Design review of a minibinder against the AbiEi antitoxin

A tyrosine just past a proline-rich loop marked this site, with an arginine and a phenylalanine close by. The target was AbiEi, the antitoxin of a type IV toxin-antitoxin system from Streptomycetaceae, and its sequence here may represent a single domain.

Target sequence: MAGLQAQHDETTARASELRDRIQDLTAALAETEARLADLATTAKVIAELAPAGGEDPDPPETNTVYQAIVNAFNQHSDQVFRARELHELLGMPTDEASVNITRSRLGRLTRQGFLTQPGRGRYQKRT

Starting binder sequence: SRRARIRELIARIRYSLNSIAFFERRLARVRGIDPEAETHAKLWIMESEDALSHFAREQFEALA

The predicted pose of the binder on its target:
Amino acid sequence: MAGLQAQHDETTARASELRDRIQDLTAALAETEARLADLATTAKVIAELAPAGGEDPDPPETNTVYQAIVNAFNQHSDQVFRARELHELLGMPTDEASVNITRSRLGRLTRQGFLTQPGRGRYQKRT
Amino acid sequence: SRRARIRELIARIRYSLNSIAFFERRLARVRGIDPEAETHAKLWIMESEDALSHFAREQFEALA
């Protein structure tokens, strides 16, 4: 009886400690996400306030994955693609994790006006 | 180590922010003038914003 009660009390205390830690981590995550949004906004404001003058140096010429996707739709402007079909076309890995990243990118490209979505999971170049 | 990881994540976050600022300035200069340059800048901004979000979440994990 006494040993069982002590074990229960210790387990209860540890559960309370874990809950406190979860609360702290949740607050830290929210603060980090808020700071991310502020930093992205600050970068945009800095770009808008940049002094008139000479040209900035060009970045490396490597294309982004976003650019490769847009190029594929430009080259196949009448074709509708699913994410996996784009991976097959571009020679990218076709496992679900890799394809899911492209689904997110296609959604963003659609919201930004580069693509249309004629059906669920089906994307086409916007004309 | 945890400290080395945090320092690396801060460097990645700074690089992503610098890239956003650079391409936002370029976008402002070419918007309405050079459609190909405008598209190029927009796509780099999107890539850099995705990277920033990824590294910020990893920084949270490193601080936990």
């Amino acid at each position: 009886m006494a040993g069982l009660q002590a074990q229960h009390d210790e387990t209860t205390a540890r559960a309370s400690e874990l809950r406190d830690r979860i609360q702290d981590l949740t607050a830290a995550l929210a603060e980090t996400e808020a700071r991310l949004a502020d930093l992205a906004t600050t970068a945009k404001v800095i770009a808008e306030l940049a002094p008139a003058g000479g040209e900035d140096p060009d970045p490396p010429e490597t294309n982004t994955v976003y650019q490769a996707i847009v190029n594929a739709f430009n080259q196949h402007s009448d074709q509708v693609f699913r994410a996996r079909e784009l991976h097959e076309l571009l020679g990218m890995p076709t496992d679900e994790a890799s394809v899911n990243i492209t689904r997110s990118r296609l959604g963003r490209l659609t919201r930004q006006g580069f693509l249309t979505q004629p059906g669920r999971g089906r994307y086409q170049k916007r004309t | 180590s945890r400290r080395a990881r945090i320092r690396e994540l801060i460097a990645r976050i700074r690089y992503s922010l610098n890239s956003i600022a650079f391409f936002e300035r370029r976008l402002a200069r070419v918007r309405g003038i050079d459609p190909e340059a405008e598209t190029h800048a927009k796509l780099w901004i999107m890539e850099s914003e995705d990277a920033l979000s990824h590294f910020a979440r990893e920084q949270f994990e490193a601080l936990a």

Nothing was measured in a laboratory, and every structure and outcome here was a computed prediction.

The binder had 64 residues and two helices. In the starting model, Leu43, Met46, Glu47 and Asp50 of its second helix gathered around that tyrosine, target Tyr66, while binder Glu49 and Asp50 formed salt bridges with target Arg108. On the first helix, Phe22 and Phe23 lay against the target's proline-rich loop. Each variant carried substitutions in the binder and was compared with its parent, the best design up to that point.

The predicted change in binding for Phe22Asp/Glu47Met was a large decrease. Binder Phe22 had rested against target Asp56 and Pro57, and binder Glu47 against target Thr64 and Tyr66. The variant could not be placed reliably. An aspartate beside target Asp56 could be repelled, and methionine lacks glutamate's carboxylate for polar contacts, so either substitution may have contributed.

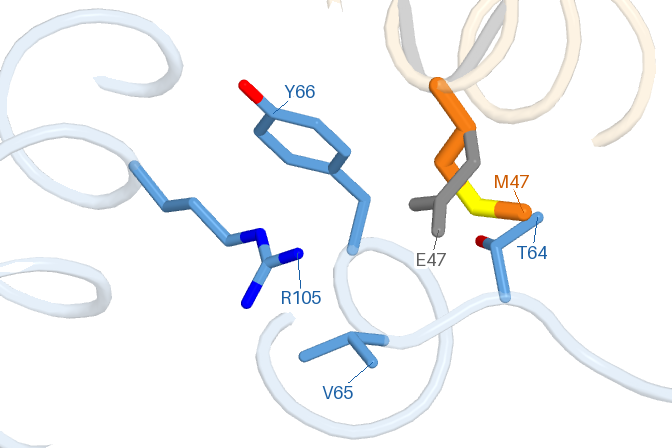
Glu47Met on the parent's pose near target Thr64 and Tyr66, with the old side chain gray, the new one orange and target residues blue. Here and below, any dashes link polar atoms that lie close in one sampled model; some don't hold up in repeat predictions, and the text doesn't count them.

Once Arg26Val/Lys42Arg was introduced, the modelled interaction weakened. On the first helix, Arg26 had grazed target Asp56, Pro57 and Pro59, whereas valine kept no lasting contact. On the second, Arg42 retained lysine's contact with target Phe114 and added a hydrogen bond to the backbone of target Gln112. The binder adopted a different pose, and the added bond brought no net benefit.

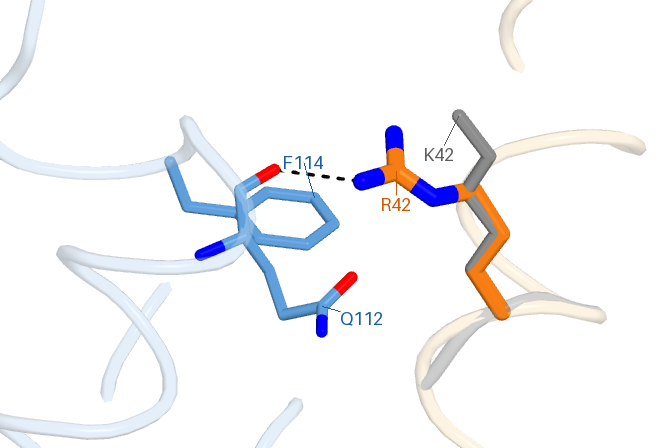
Lys42Arg beside target Gln112 and Phe114, with the parent laid onto the variant's pose.

Leu43Ile/Met46Glu, compared with the parent, was predicted to reduce affinity sharply. Binder Leu43 had nestled among target Tyr66, Gln67, Val70 and Phe114, and binder Met46 among target Tyr66, Arg108, Leu109 and Gln112. No dependable pose remained. Burying a charge in this largely nonpolar patch was probably costly, and isoleucine's branch near the backbone may also have fitted poorly.

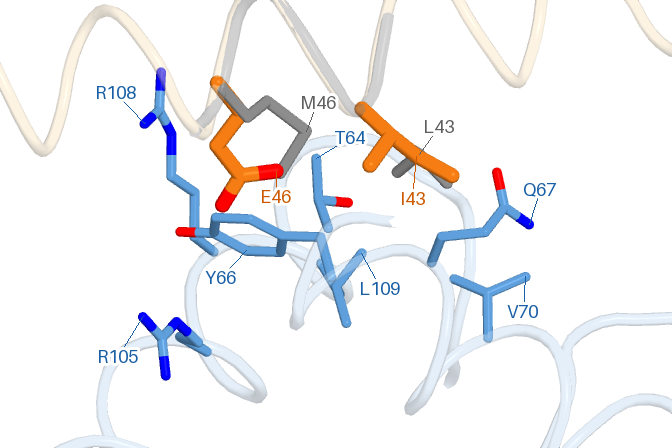
Leu43Ile/Met46Glu on the parent's pose, among target Tyr66, Val70, Arg108 and Leu109.

Benchmarked against the parent, the Ala21Phe/Leu52Trp variant ranked lower for predicted binding. Ala21 on the first helix had brushed target Ala43 and Ala47, while Leu52 on the second had met target Leu36. The phenylalanine instead reached target Ile22, and the tryptophan target Ala28 and Leu29. This shift suggested that the larger rings were accommodated by moving the binder.

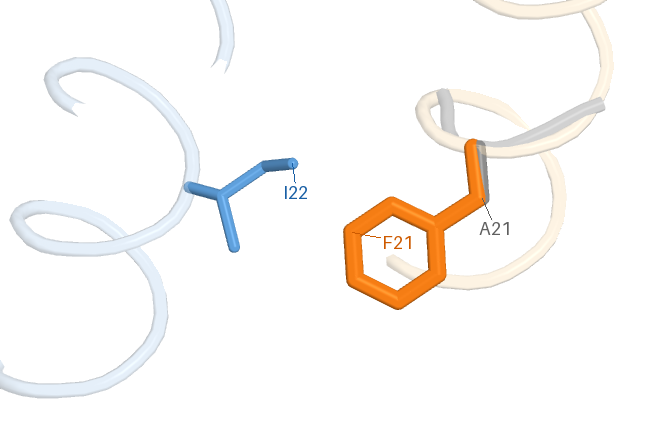
Ala21Phe beside target Ile22, with the parent laid onto the variant's pose.

For Leu43Met/Ala64Val, the computed change in binding was a decrease. The binder's placement became uncertain. A longer, more flexible methionine may have filled the space by target Tyr66 and Val70 less neatly than leucine. Ala64, at the binder's tip, had only skimmed target Leu25, though an effect there could not be excluded.

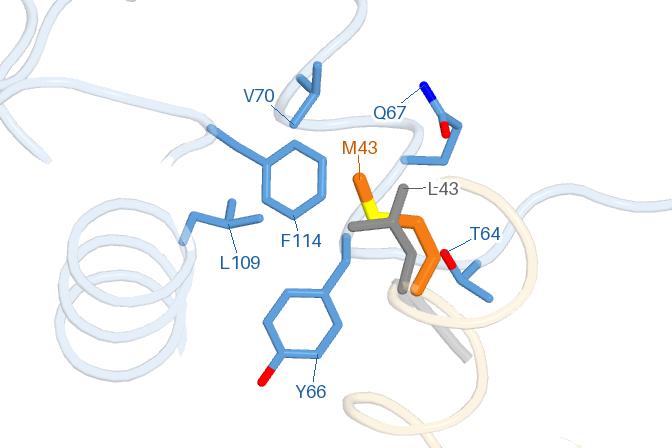
Leu43Met among target Tyr66, Gln67, Val70 and Phe114.

With Arg25Val/Glu49Trp in place, the predicted interaction weakened greatly. Arg25 on the first helix had lain along target Ala47 and Ala50, and Glu49 on the second had paired with target Arg108. Valine lacks arginine's reach and tryptophan cannot form a salt bridge, either of which might explain why the model found no convincing arrangement.

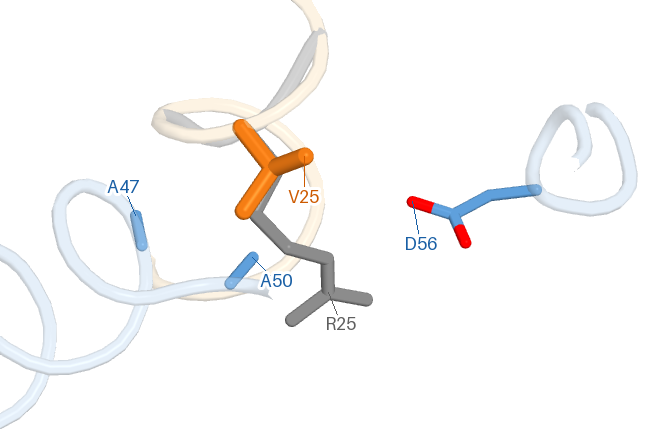
Arg25Val on the parent's pose, near target Ala47, Ala50 and Asp56.

Relative to the parent, Leu43Thr/Arg57Lys was expected to reduce affinity. The pose was too uncertain to show new contacts. Threonine is smaller and more polar than leucine, a plausible mismatch for target Val70 and Phe114. Further along the second helix, lysine kept the charge with which Arg57 had engaged target Glu33, but whether that salt bridge survived was unknown.

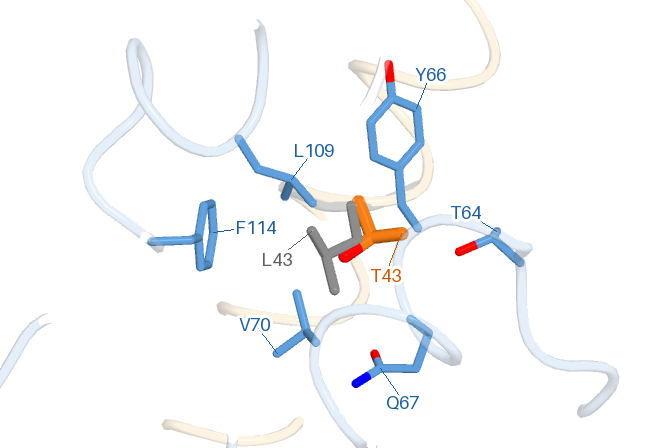
Leu43Thr on the parent's pose, facing target Tyr66, Val70 and Phe114.

Set against the parent, Leu52Tyr/Ser53Tyr ranked about equally for predicted binding. As the pose shifted, binder position 52 exchanged target Leu36 for target Leu39. Its second-helix neighbour, position 53, went from having no regular partner to lightly touching target Arg35. This stretch seemed to have room for tyrosines without rewarding them, and the parent was retained.

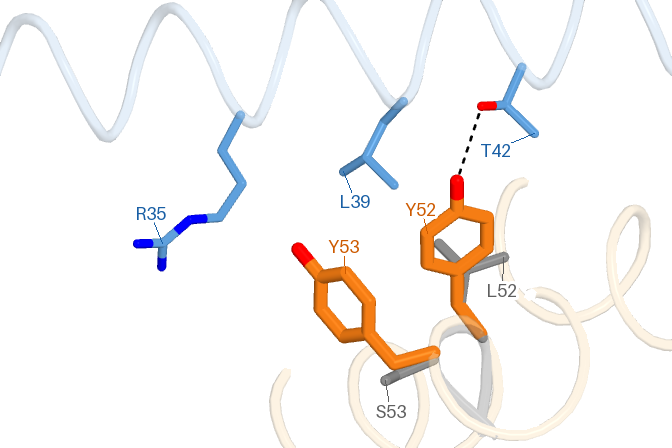
Leu52Tyr/Ser53Tyr near target Arg35, Leu39 and Thr42, with the parent laid onto the variant's pose.

The modelled effect of Phe22Thr/Met46Ile on binding was a decrease. The variant had no well-defined position on the target. Threonine removed the ring that had covered target Pro57, and isoleucine may have been too short and branched to follow methionine between target Tyr66 and Leu109.

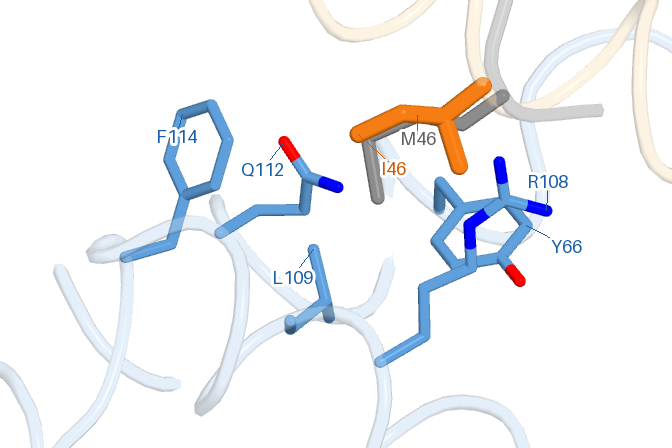
Met46Ile among target Tyr66, Arg108, Leu109 and Gln112.

After Glu24Leu/Met46Tyr was introduced, the computed interaction weakened markedly. Glu24 on the first helix had touched target Lys44, and leucine removed the complementary charge. At binder position 46, a rigid ring with a hydroxyl may have been hard to accommodate beside target Tyr66 and Leu109, although there was no trustworthy pose in which to check this.

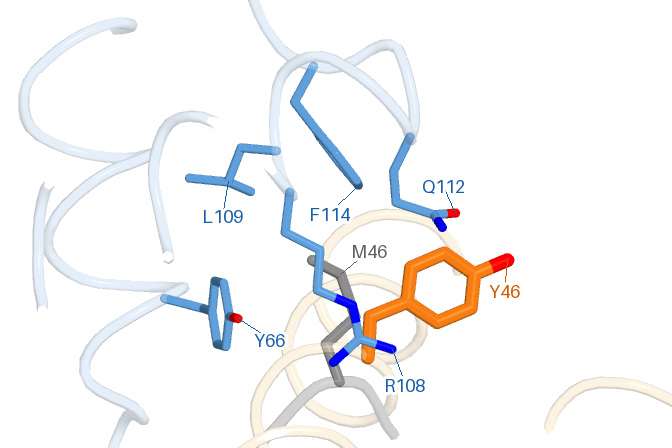
Met46Tyr on the parent's pose, beside target Tyr66, Leu109 and Phe114.

Glu47Ala/Phe60Glu was predicted to leave affinity far below the parent's. Alanine cut back the side chain that had met target Thr64 and Tyr66. Near the end of the second helix, glutamate put a charge where Phe60 had leaned on the nonpolar target residues Leu25, Ala28 and Leu29. The complex was not modelled reliably, and the two effects could not be separated.

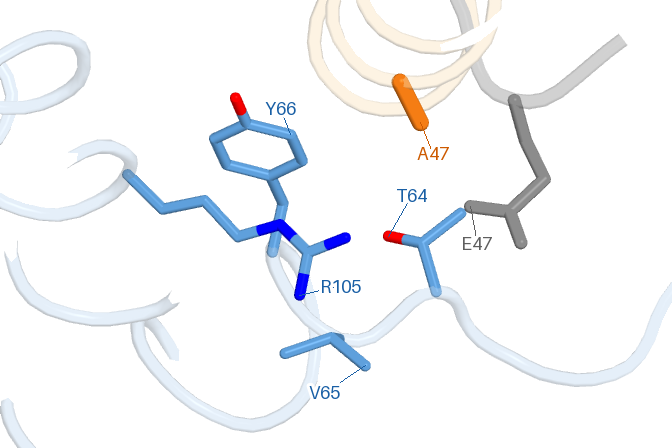
Glu47Ala near target Thr64, Val65, Tyr66 and Arg105.

Benchmarked against the parent, Trp44His/Ser53Glu ranked higher for predicted binding. On the second helix, Trp44 had contacted target Thr64. Histidine kept that contact, reached target Glu61 and hydrogen-bonded to the backbone of target Thr62, while binder position 53 stayed unengaged. In the shifted pose, binder Tyr15 met target Pro60, and binder Asn18 met target Asp56 and bonded to the backbone of target Pro57. Binder Phe22 let go of target Asp56. A smaller, polar ring plausibly suited the loop better, though it was not tested alone. Both substitutions were carried forward.

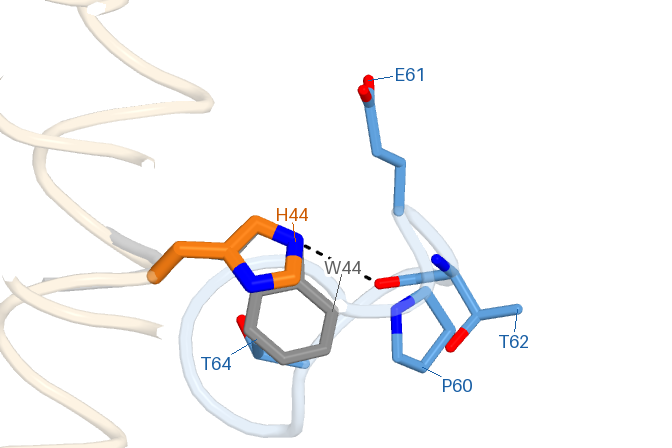
Trp44His beside target Glu61, Thr62 and Thr64, with the parent laid onto the variant's pose.

The predicted change in binding for Asn18Ser/His40Asn, relative to this new parent, was a decrease. On the first helix, Ser18 lost asparagine's hold on target Asp56 and Pro57, probably because it was too short. On the second, His40 had grazed target Glu61, Asn63 and Gln67, and asparagine brushed only the last of these. Both substitutions thus drew back from the target's loop.

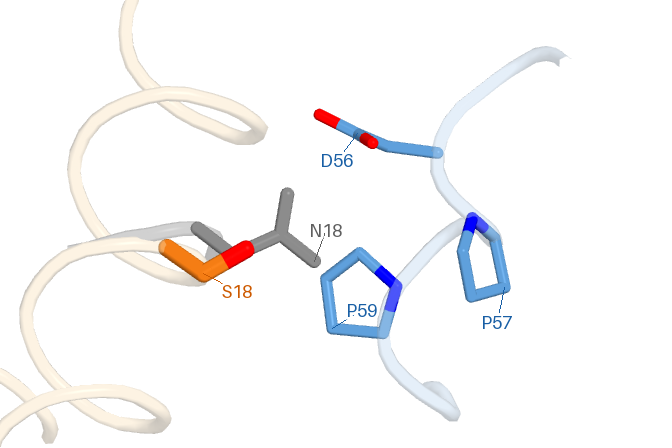
Asn18Ser beside target Asp56, Pro57 and Pro59.

Once Leu27Glu/Phe60Arg was introduced, the modelled interaction strengthened. Binder Phe60 no longer had a consistent partner in this parent, whereas arginine lay against target Ala28. Position 27 on the first helix stayed clear of the target with either residue. Replacing exposed hydrophobic side chains with charged ones may have helped, but the contacts explained little. This variant became the parent.

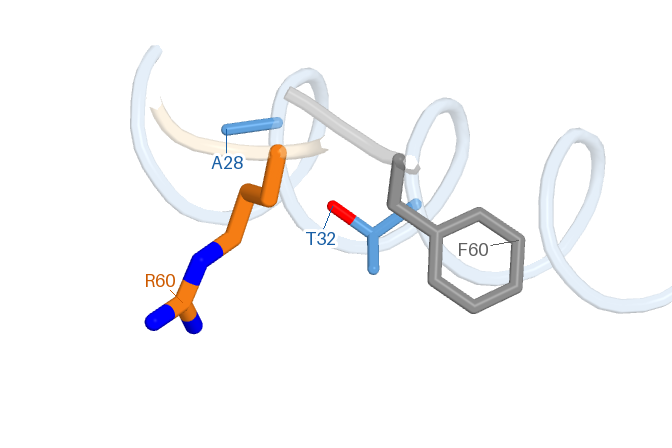
Phe60Arg near target Ala28 and Thr32, with the parent laid onto the variant's pose.

His44Ile/Glu47Lys, compared with the parent, was predicted to reduce affinity greatly. No reliable pose emerged. Isoleucine's side chain cannot reproduce histidine's hydrogen bond to target Thr62. Binder Glu47 had lain against target Thr64 and Tyr66 and formed a salt bridge with target Arg105, so lysine may have turned attraction into repulsion.

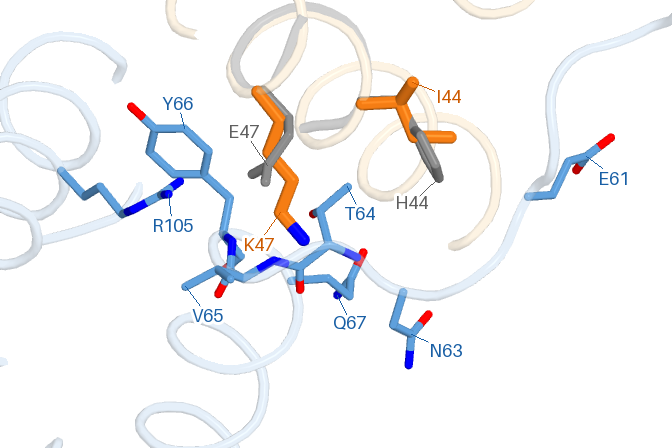
His44Ile/Glu47Lys on the parent's pose, near target Glu61, Thr64, Tyr66 and Arg105.

Set against the parent, Glu27Leu/Met46Phe ranked lower for predicted binding. Binder Phe46 kept all of methionine's partners and added target Phe114, but the pose moved and binder Arg14 lost a salt bridge to target Asp56. The ring may have displaced the binder. However, the restored Leu27, still away from the target, undid a retained substitution and could also have mattered.

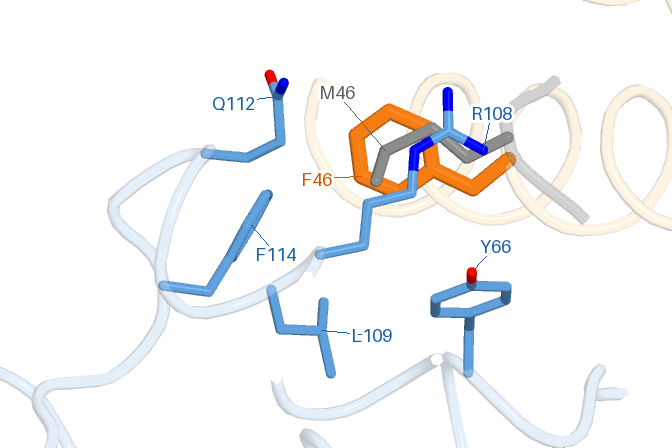
Met46Phe among target Tyr66, Leu109 and Phe114, with the parent laid onto the variant's pose.

For Thr39Ile/Glu49Trp, the computed change in binding was a decrease. Position 39 on the second helix met target Phe114 with either residue, but binder Trp49 found no partner to replace glutamate's salt bridge with target Arg108. As the pose shifted, binder Asp50 settled against that arginine while binder Met46 lost its backbone hydrogen bond to it. The lost polar contacts seemed the likeliest cause.

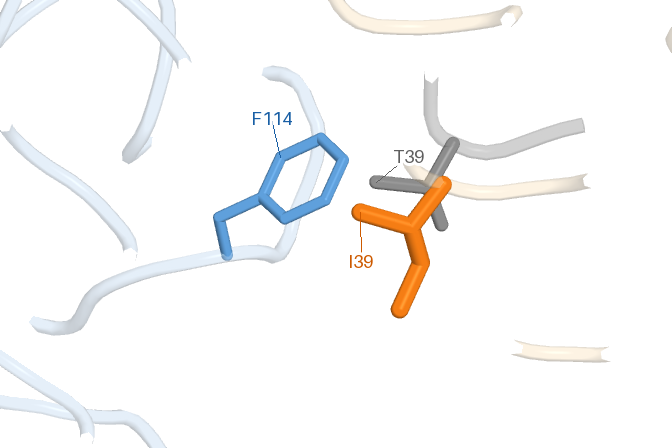
Thr39Ile beside target Phe114.

With Ile10Asn/Thr39Val in place, the predicted interaction strengthened. Position 10 on the first helix, previously unengaged, now skimmed target Leu49. Valine kept threonine's contact with target Phe114, offering the ring a methyl in place of a hydroxyl. In the adjusted pose, binder Ile13 met target Ile46, binder Glu47 bonded to the backbone of target Tyr66, and binder Arg60 formed a salt bridge with target Asp38. The gain may have come from this wider reseating, and both substitutions were kept.

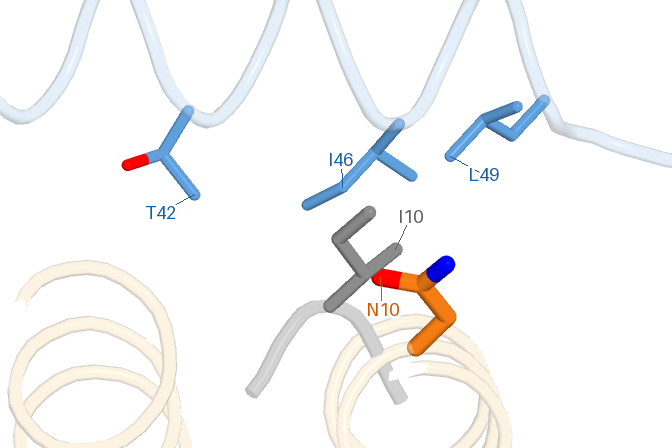
Ile10Asn near target Thr42, Ile46 and Leu49.

Relative to that parent, Glu47Tyr/Gln59Leu was expected to reduce affinity sharply. Binder Tyr47 lay against target Thr64, Val65 and Tyr66 but lacked glutamate's hydrogen bonds to the backbone of the latter two, probably the main cost. Further along the second helix, Leu59 gave up a light touch on target Thr42, and the shifted pose parted binder Ile13 from target Ile46.

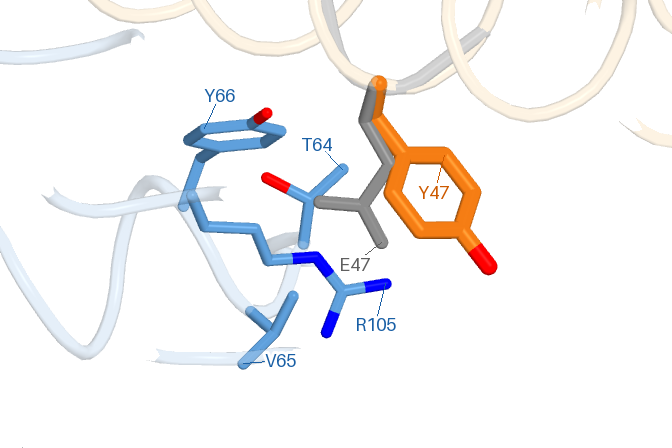
Glu47Tyr beside target Thr64, Val65 and Tyr66, with the parent laid onto the variant's pose.

The best design overall carried Ile10Asn/Leu27Glu/Thr39Val/Trp44His/Ser53Glu/Phe60Arg. It ranked far above the start for predicted binding, and its interface was modelled with confidence.

Final binder sequence: SRRARIRELNARIRYSLNSIAFFERREARVRGIDPEAEVHAKLHIMESEDALEHFAREQREALA

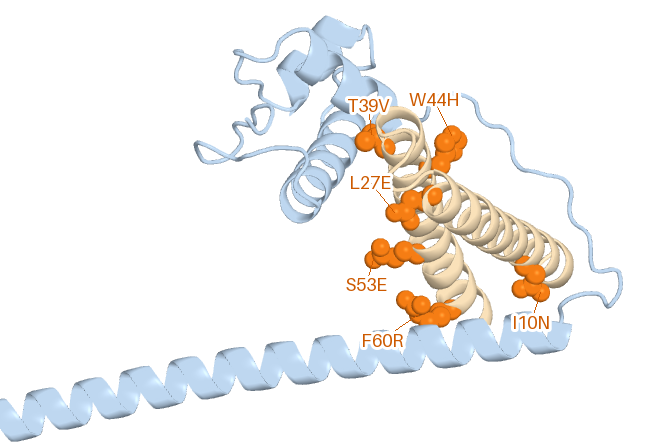
The final complex, with the target pale blue, the binder pale orange and the side chains that differ from the start as orange spheres.

The predictions favored an interface centred on target Tyr66 and carried by the binder's second helix. This meant nonpolar leucine at 43 and flexible methionine at 46, glutamate at 47 to bond to the target backbone, and acidic residues at 49 and 50 for target Arg108. The target's loop was best met by hydrogen-bonding side chains at binder Asn18, His40 and His44, with phenylalanines at 22 and 23 over target Pro59. At the edges, the favored design placed a small nonpolar valine at 39 against target Phe114 and an arginine at 60 near target Asp38.

Substitutions always came in pairs, so each preference remained an inference. Still, every variant that altered binder position 43, 46, 47 or 49 ranked lower. The predictions argued against reshaping Leu43, putting a charge, branch or ring at 46, and removing the carboxylate at 47 or 49.